A minibinder against holo-ACP synthase

The target is an alphaproteobacterial holo-ACP synthase, the enzyme that attaches a phosphopantetheine arm to acyl carrier protein. The site is mainly a face of β-strands, mixing hydrophobic side chains with serines and bordered by loops. All structures here are computed, and every gain, loss or tie is an estimate, never a measurement.

Target sequence: MKNTVEMQKLEENDLILGHGVDIVDLKTMAAFQNDDGWLKRCFNNEELQKIPVGPTRSAHIAGRFAAKEAVLKALGCGFGDGVALTDIGISRADGAPPDVALTGGAAACANRIGITKLSLSISHSQTVAIASVIATSDA

Starting binder: MKKKRKYLVLVLVINNKNDEDGFEEKEFEDEEEVEEYLKELIEELGFKLIPKSEEDDELGIKYYIYRYKGKYVVAVPYVEEEEEE

Structure prediction before any mutation:
């Protein structure tokens, strides 16, 4: 039984179908920030085009990677269920909070369990990026 | 004696509105103080430890979550290691 089932009982009028948290070490991410093979495995083409150049690059990548991992945990589905990290698109318009778009296997998984909304937070310290995701169904 | 370890609890507020997300790093002297703080979160504030199941406890990140009036507060214990110079 996935941990998402136990969390669904936290609040009567707030149906949580899943949640996830992930932490990514910025030093570790700095080692991968120029690894094209790894980047293409984790990010779709639209995301790759938006990765910054310069001092914010590793933090950006770490935050997005942590968010994708947190989403996988919230869905309770993984790579064995046909879900790829590229199925989980993280975007952010200027001045707006981050947003999550699901495609492919990730979308199928979310639909199967009734998820209609993903609420995402990404934060950074000097040493880590952390992401937290709550998956809910609309009333 | 000073090791270059920081014992932290990372606290996030997940807000469904477009306001800034809250984030706080709480630092403690040692693991015991972290455990006392986490126990206080559970017992006094009603936080839930995730995962609760042993099948989910393997290799995963343990965290504490609380939901109040449309907001979620997540607390994640984390040990930061720094090399001595």
């Amino acid at each position: 039984m996935k941990n998402t089932v136990e969390m669904q009982k936290l609040e009567e009028n707030d149906l949580i179908l899943g949640h996830g948290v992930d932490i990514v070490d910025l030093k570790t991410m700095a080692a991968f920030q120029n690894d094209d093979g790894w980047l293409k495995r984790c990010f779709n083409n639209e995301e790759l085009q938006k990765i910054p150049v310069g001092p914010t690059r590793s933090a950006h990548i770490a935050g997005r990677f942590a968010a994708k991992e947190a989403v996988l945990k919230a869905l309770g589905c993984g790579f064995g269920d046909g879900v790829a990290l590229t199925d989980i698109g993280i975007s952010r318009a200027d001045g707006a909070p981050p947003d999550v778009a699901l495609t492919g296997g990730a979308a199928a998984c979310a639909n199967r369990i009734g998820i209609t909304k993903l609420s995402l937070s990404i934060s950074h310290s000097q040493t880590v990026a952390i992401a937290s995701v709550i998956a809910t169904s609309d009333a | 004696m000073k090791k270059k370890r920081k014992y932290l609890v990372l606290v996030l507020v997940i807000n469904n509105k477009n306001d800034e997300d809250g984030f706080e790093e709480k630092e403690f002297e040692d693991e015991e103080e972290v455990e006392e703080y986490l126990k206080e979160l559970i017992e006094e504030l009603g936080f839930k430890l995730i995962p609760k199941s042993e099948e989910d406890d393997e290799l995963g990140i343990k965290y504490y979550i609380y939901r109040y009036k449309g907001k979620y507060v997540v607390a994640v214990p984390y040990v930061e290691e720094e090399e001595e110079e």

The 85-residue binder lays its own strands against this face. Each design is made from, and compared with, the best so far, called the incumbent.

1. With asparagine in place of Val76, the binder is predicted to bind more weakly. Valine, on the fifth strand, rests against target Ile130, whereas the variant has no reliable pose. A polar amide probably suits this hydrophobic spot poorly.

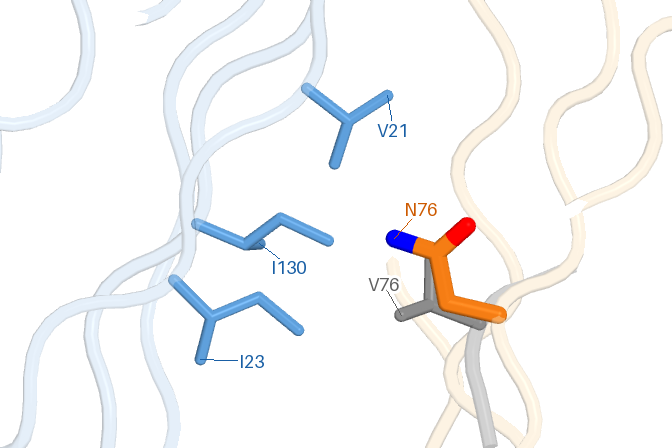
Asparagine in place of Val76 near target Val21, Ile23 and Ile130, with the old side chain gray, the new one orange and target residues blue. Dashes in these pictures mark polar contacts in a single prediction; some don't hold up in repeat predictions, and the text doesn't count them.

2. Threonine in place of Phe23 leaves predicted binding about the same. This second-strand ring lies against target Ser123, Ser125 and Ile130; threonine keeps only Ser123, adding a hydrogen bond to it. The pose shifts, and new polar contacts, including a salt bridge from binder Asp19 to target Arg92, may offset the lost packing. The incumbent stays.

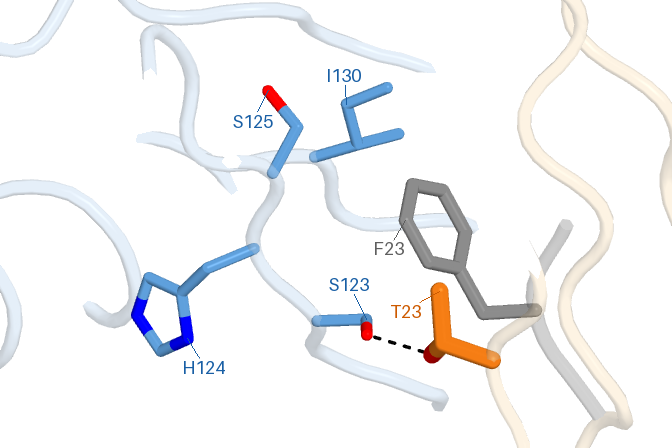
Threonine in place of Phe23, with target Ser123, Ser125 and Ile130.

3. Histidine in place of Asp56, together with arginine in place of Tyr72, is predicted to weaken binding. Asp56, in a loop, has no lasting target contact, but fifth-strand Tyr72 hydrogen-bonds to target Asp14 and touches Ile16 and Ile134. The variant cannot be placed confidently. Putting a charge beside those isoleucines is a plausible cause, though neither swap is tested alone.

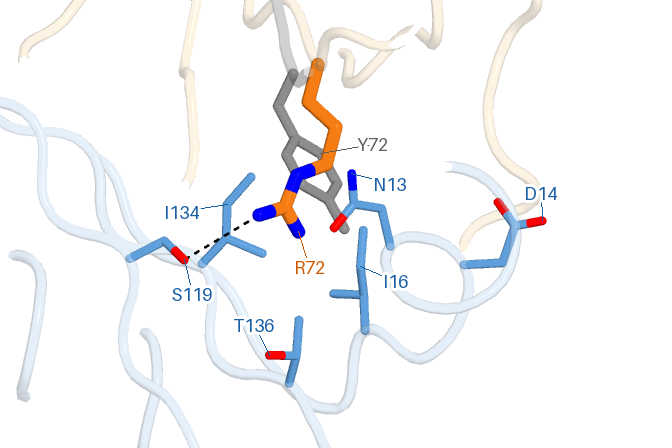
Arginine in place of Tyr72, with target Asp14, Ile16 and Ile134.

4. A design with asparagine in place of Tyr78 is expected to bind more weakly. The tyrosine, also on the fifth strand, covers target Ile23 and Val128. Without it no dependable pose emerges, perhaps because a short amide cannot shield these hydrophobic residues.

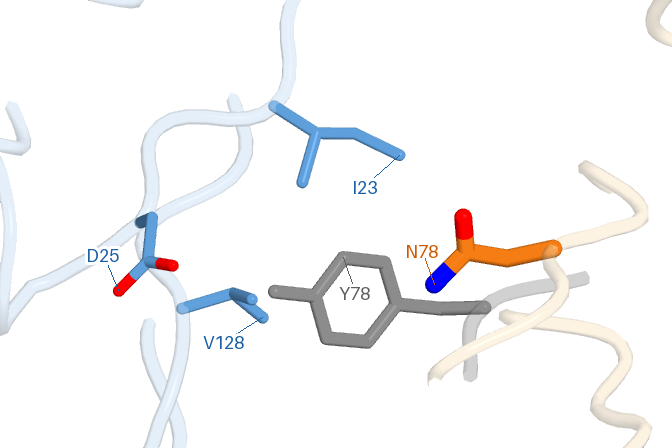
Asparagine in place of Tyr78, with target Ile23 and Val128.

5. Glutamate in place of Ile65 and arginine in place of Tyr72 together lower the predicted affinity. Ile65, on the fourth strand, shares target Ile134 with the tyrosine, so the swaps bring charges to a nonpolar patch. That may explain why the pose is again uncertain, but their separate effects are unknown.

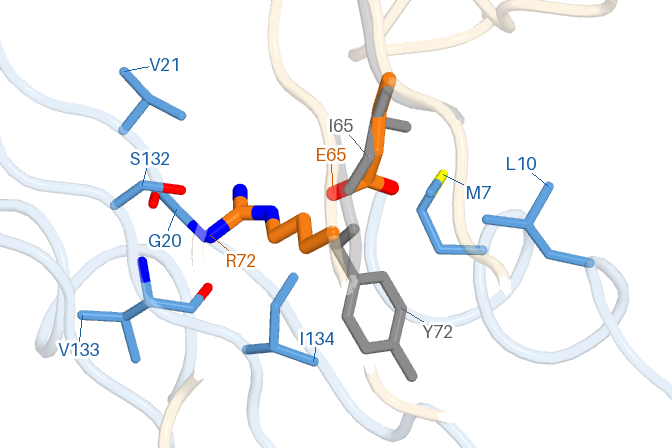
Glutamate in place of Ile65 and arginine in place of Tyr72, laid onto the earlier pose near target Val21 and Ile134.

6. With glycine in place of Asp19 and glutamate in place of Gly22, the design is predicted to bind more tightly. Neither original residue holds the target steadily. Gly19, in a loop, only grazes target Pro97, and second-strand Glu22 finds no stable partner. The pose shifts and binder Ile14 leaves target Ser132, so the contacts do not explain the gain. Both swaps are carried forward.

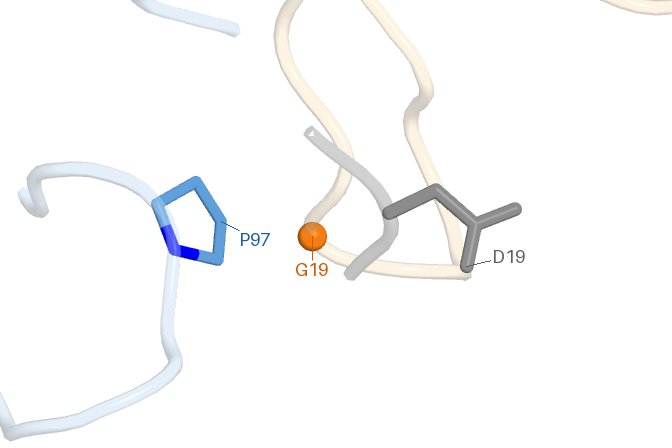
Glycine in place of Asp19, with target Pro97.

7. Weaker binding is predicted for leucine in place of Phe23 combined with glutamate in place of Lys52. Leucine keeps the ring's partners, target Ser123, Ser125 and Ile130, but glutamate gives up the third-strand lysine's contact with target His19. As the pose moves, binder Ile61 and Ile65 lose target Val21 and His19 respectively. These losses may outweigh the contacts gained elsewhere.

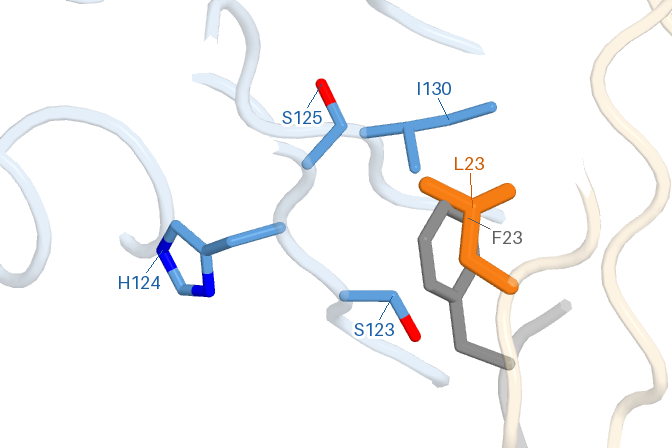
Leucine in place of Phe23, with target Ser123, Ser125 and Ile130.

8. Alanine in place of Pro51, with arginine in place of Leu59, is predicted to tighten binding. Neither old residue has a steady contact; third-strand Ala51 now brushes target His19, while Arg59, in a loop, remains unengaged. Binder Ile50 gains target Leu10, and binder Ile65 gains target Ile134. Removing proline may let the strand settle, although the swaps cannot be credited separately. This design becomes the incumbent.

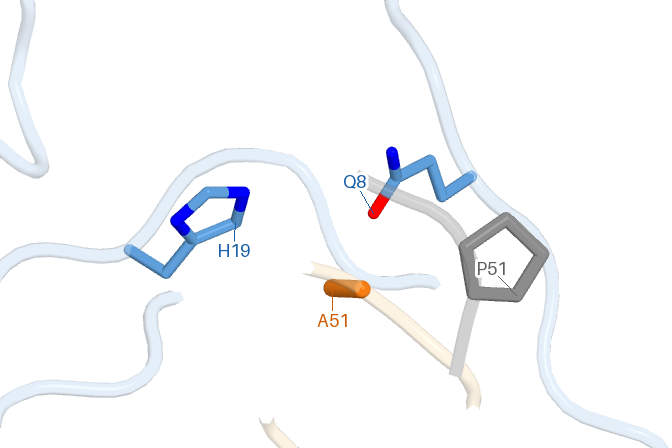
Alanine in place of Pro51, with target Gln8 and His19.

9. The design carrying phenylalanine in place of Asp21 and leucine in place of Ile65 is modelled to bind more weakly. The loop aspartate only skims the target, whereas phenylalanine lies along target Ser121, Ile122 and Ser123. Leucine retains target His19 and Ile134. However, the pose shifts and binder Ile50 loses target Leu10 and Ile16, suggesting that packing gained in one place is paid for in another.

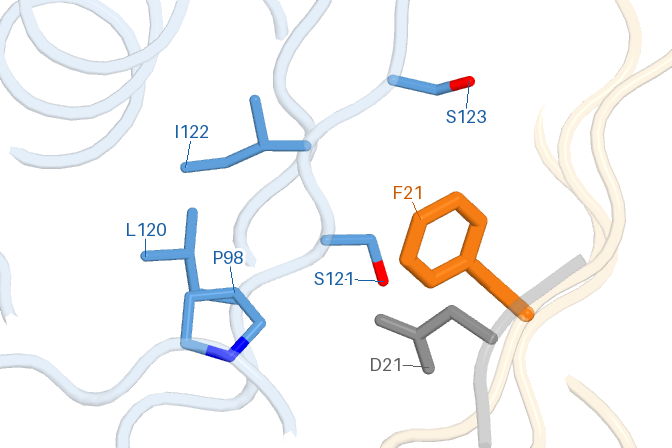
Phenylalanine in place of Asp21, with target Ser121, Ile122 and Ser123.

10. Predicted binding is essentially unchanged by leucine in place of Ile50 and glutamate in place of Lys52. Leucine keeps target Ile16 but loses Leu10, and glutamate, like lysine, scarcely reaches target His19. This part of the third strand appears tolerant, and the incumbent stands.

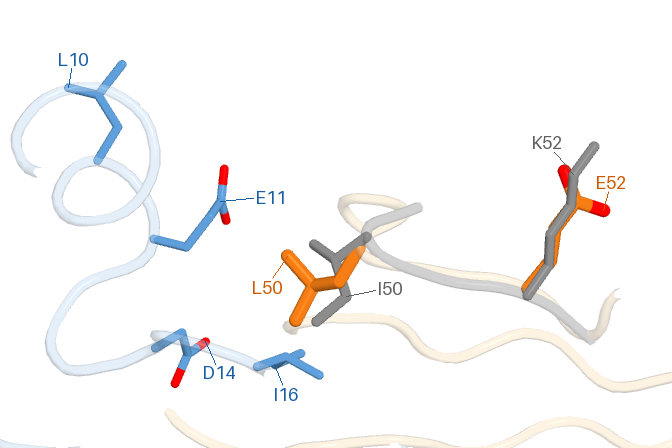
Leucine in place of Ile50 and glutamate in place of Lys52, with target Leu10 and Ile16.

11. With glutamine in place of Tyr72, the binder is predicted to bind more tightly. Tyrosine's hydrogen bond to target Asp14 and contact with Ile134 give way to glutamine resting on target Leu10. The pose shifts: binder Leu10 moves from target Ile130 to Ile23, binder Asp21 hydrogen-bonds to target Ser121, and binder Phe23 reaches target Val128, while some other contacts lapse. A smaller, neutral side chain may permit better seating overall. The swap is retained.

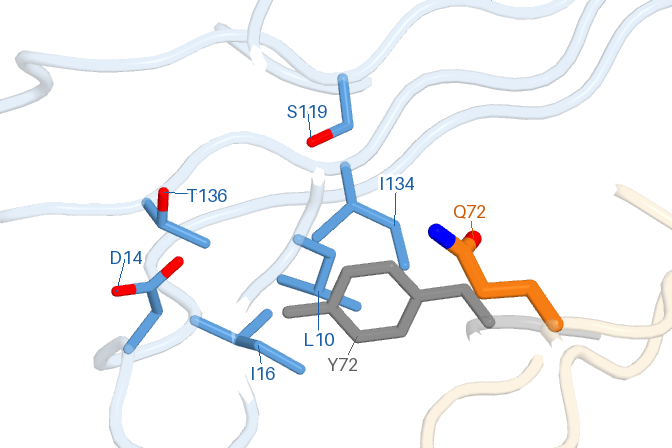
Glutamine in place of Tyr72, with target Leu10, Asp14 and Ile134.

12. Leucine in place of Ile50 and phenylalanine in place of Ile61 reduce the expected affinity. Position 50 makes only glancing contacts either way. Ile61, in a loop, spans target Val21, Asp22 and Ile23, but phenylalanine keeps only Ile23, which binder Val76 gains and Tyr78 loses. Since Leu50 was tolerated earlier, a poorly fitting ring is the likelier cause.

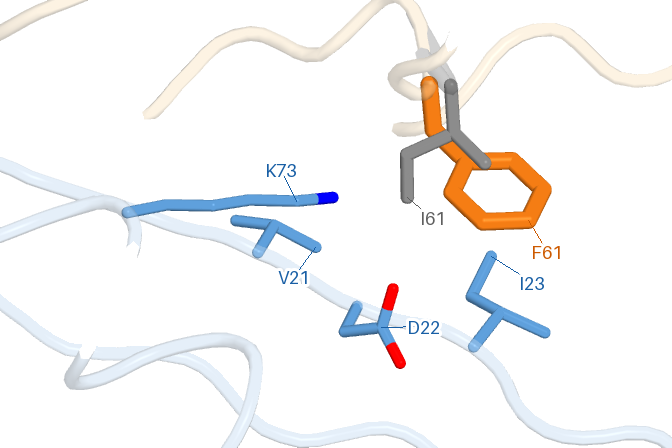
Phenylalanine in place of Ile61, with target Val21, Asp22 and Ile23.

13. Given tryptophan in place of Tyr63 and isoleucine in place of Val76, the design is predicted to bind far more weakly. The loop tyrosine hydrogen-bonds to both backbone and side chain of target His19 and lies along His19, Gly20 and Val21. Tryptophan loses those bonds and Gly20, and binder Ile65 leaves target Val21 and Ile134. Fuller packing by Ile76 on target Val21, Ile23 and Ile130 apparently cannot compensate.

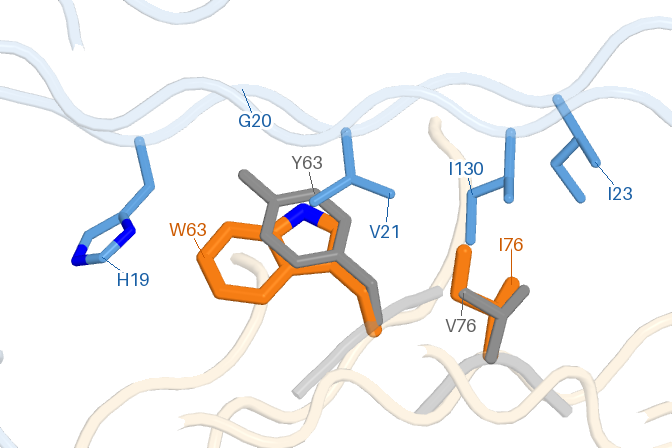
Tryptophan in place of Tyr63 and isoleucine in place of Val76, with target His19, Val21 and Ile130.

14. Leucine in place of Phe23, now with glycine in place of Ser53, makes little difference to predicted binding. Leucine keeps the ring's contacts except target Val128, and the loop glycine just reaches target His19, where serine had no steady contact. Binder Glu55 takes over target Val21 and Asp22 as Ile61 disengages, though this brings like charges close. The changes seem to balance, and neither swap is kept.

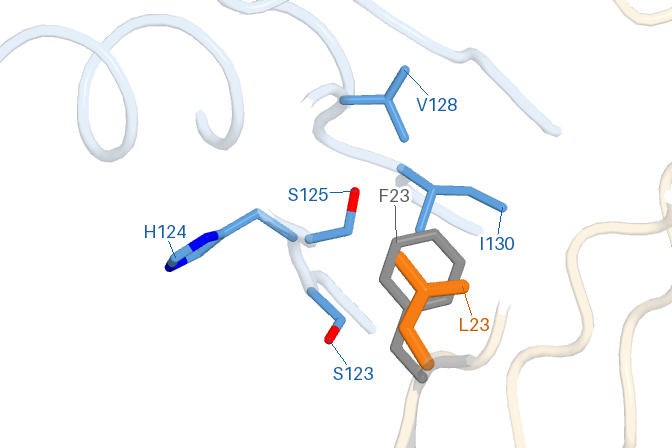
Leucine in place of Phe23, with target Ser123, Val128 and Ile130.

15. Binding is predicted to weaken with proline in place of Phe23 and phenylalanine in place of Tyr78. Proline retains only target His124 and Ser125, and Phe78 loses target Ile23. Binder Glu25 also forfeits its hydrogen bonds to target Ser125 and Thr127. Proline may distort the strand, but the missing tyrosine hydroxyl could contribute too.

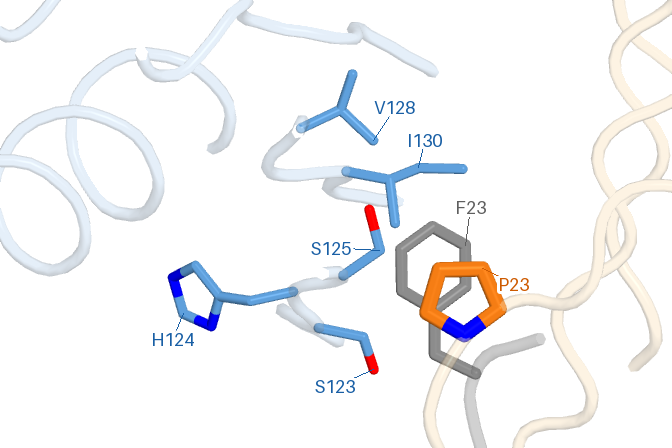
Proline in place of Phe23, with target His124, Ser125 and Ile130.

16. Glutamate in place of Leu10 and leucine in place of Tyr63 bring a large fall in predicted affinity. The incumbent's first-strand Leu10 sits on target Ile23, and its Tyr63 bonds to target His19; the variant has no trustworthy pose. Either a charge against isoleucine or the loss of the hydrogen-bonding ring could be responsible.

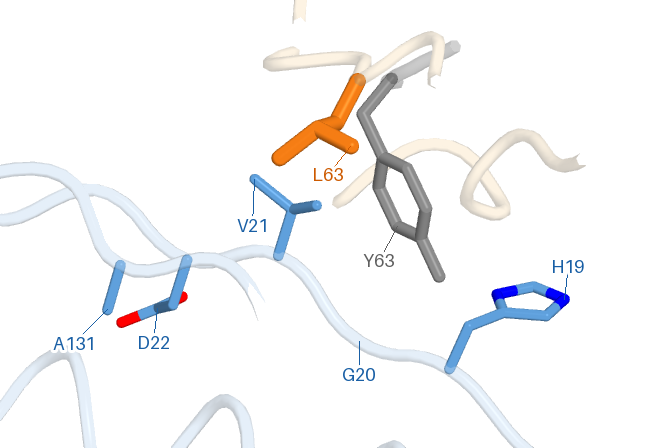
Leucine in place of Tyr63, laid onto the earlier pose near target His19, Gly20 and Val21.

17. With asparagine in place of Ile14 and phenylalanine in place of Tyr78, the binder is expected to bind more weakly. First-strand Asn14 preserves isoleucine's contact with target Ser121 and adds a hydrogen bond. Yet Phe78 again loses target Ile23, and binder Ile61 and Ile65 leave target Val21. The recurrence suggests that the tyrosine hydroxyl helps position the ring, although this swap is never isolated.

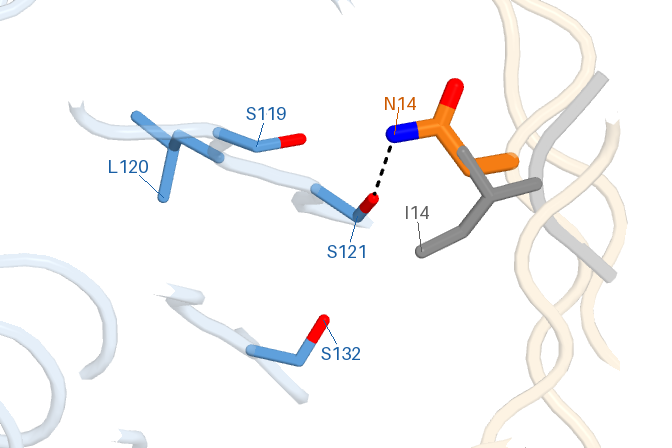
Asparagine in place of Ile14, with target Ser121 and Ser132.

18. Glutamate in place of Tyr63 is predicted to bind far more weakly. It still touches target His19, Gly20 and Val21 and hydrogen-bonds to the histidine, but tyrosine's bond to the backbone is gone. Binder Ile61 leaves target Asp22 and Ile23, and a new salt bridge from binder Arg59 to target Asp22 does not make up the loss. Tyrosine's combination of ring and hydroxyl appears hard to replace.

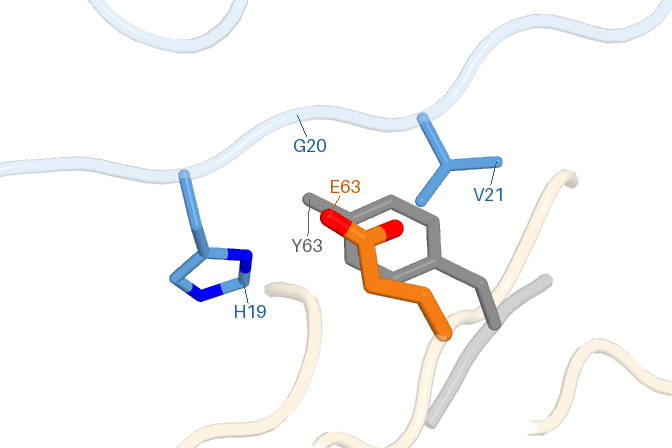
Glutamate in place of Tyr63, with target His19, Gly20 and Val21.

19. For tyrosine in place of Phe23, the prediction is weaker binding. The ring keeps its partners except target Val128, but the added hydroxyl gains no hydrogen bond. Binder Leu12 loses target Ile130, and binder Glu25 its bond to target Thr127, so the longer side chain may unsettle its neighbours.

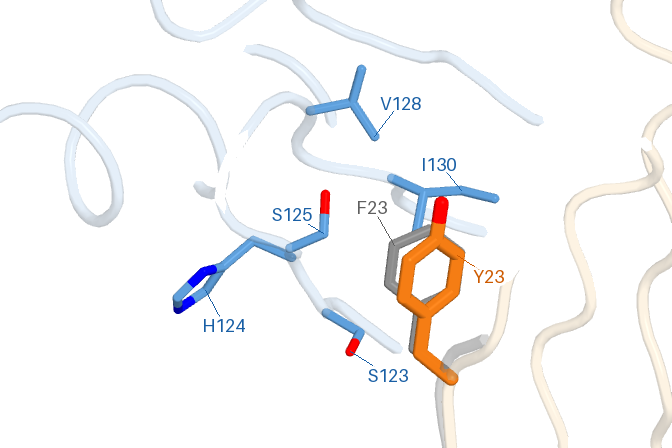
Tyrosine in place of Phe23, with target Ser125, Val128 and Ile130.

The best overall is design 11, which differs from the start by Gly19, Glu22, Ala51, Arg59 and Gln72. It has a confidently modelled interface and is predicted to bind far more tightly than the starting binder.

Final binder: MKKKRKYLVLVLVINNKNGEDEFEEKEFEDEEEVEEYLKELIEELGFKLIAKSEEDDERGIKYYIYRYKGKQVVAVPYVEEEEEE

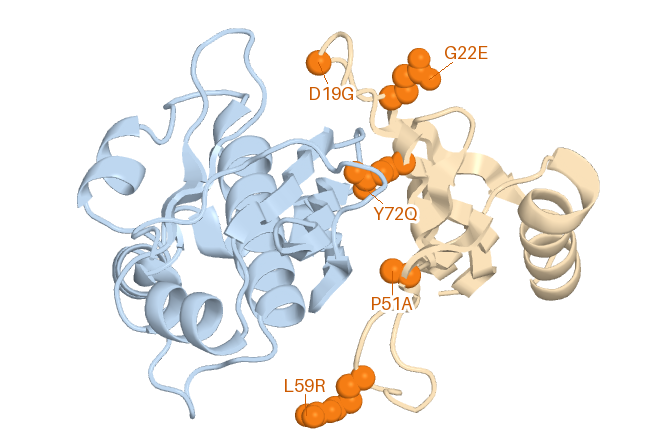
The final complex, with the target pale blue, the binder pale orange and side chains that differ from the start as orange spheres.

Against this target, the predictions most strongly favor a tyrosine at binder position 63, lying along target His19 to Val21 and hydrogen-bonding to His19. Around it, they favor nonpolar side chains at binder positions 10, 12, 61, 65 and 76, with tyrosine at 78, covering target Val21, Ile23, Ile130 and Ile134. Binder Asp21 and Glu25 supply hydrogen bonds to target Ser121, Ser125 and Thr127. Position 23 suits phenylalanine, tolerating threonine or leucine in some backgrounds, and position 72 prefers glutamine to tyrosine. The predictions disfavor replacing Tyr63, adding a hydroxyl to Phe23, and putting asparagine at 76 or 78. Less certainly, because the swaps came in pairs, they also disfavor charges against the hydrophobic face, proline at 23 and rings at 21 or 61.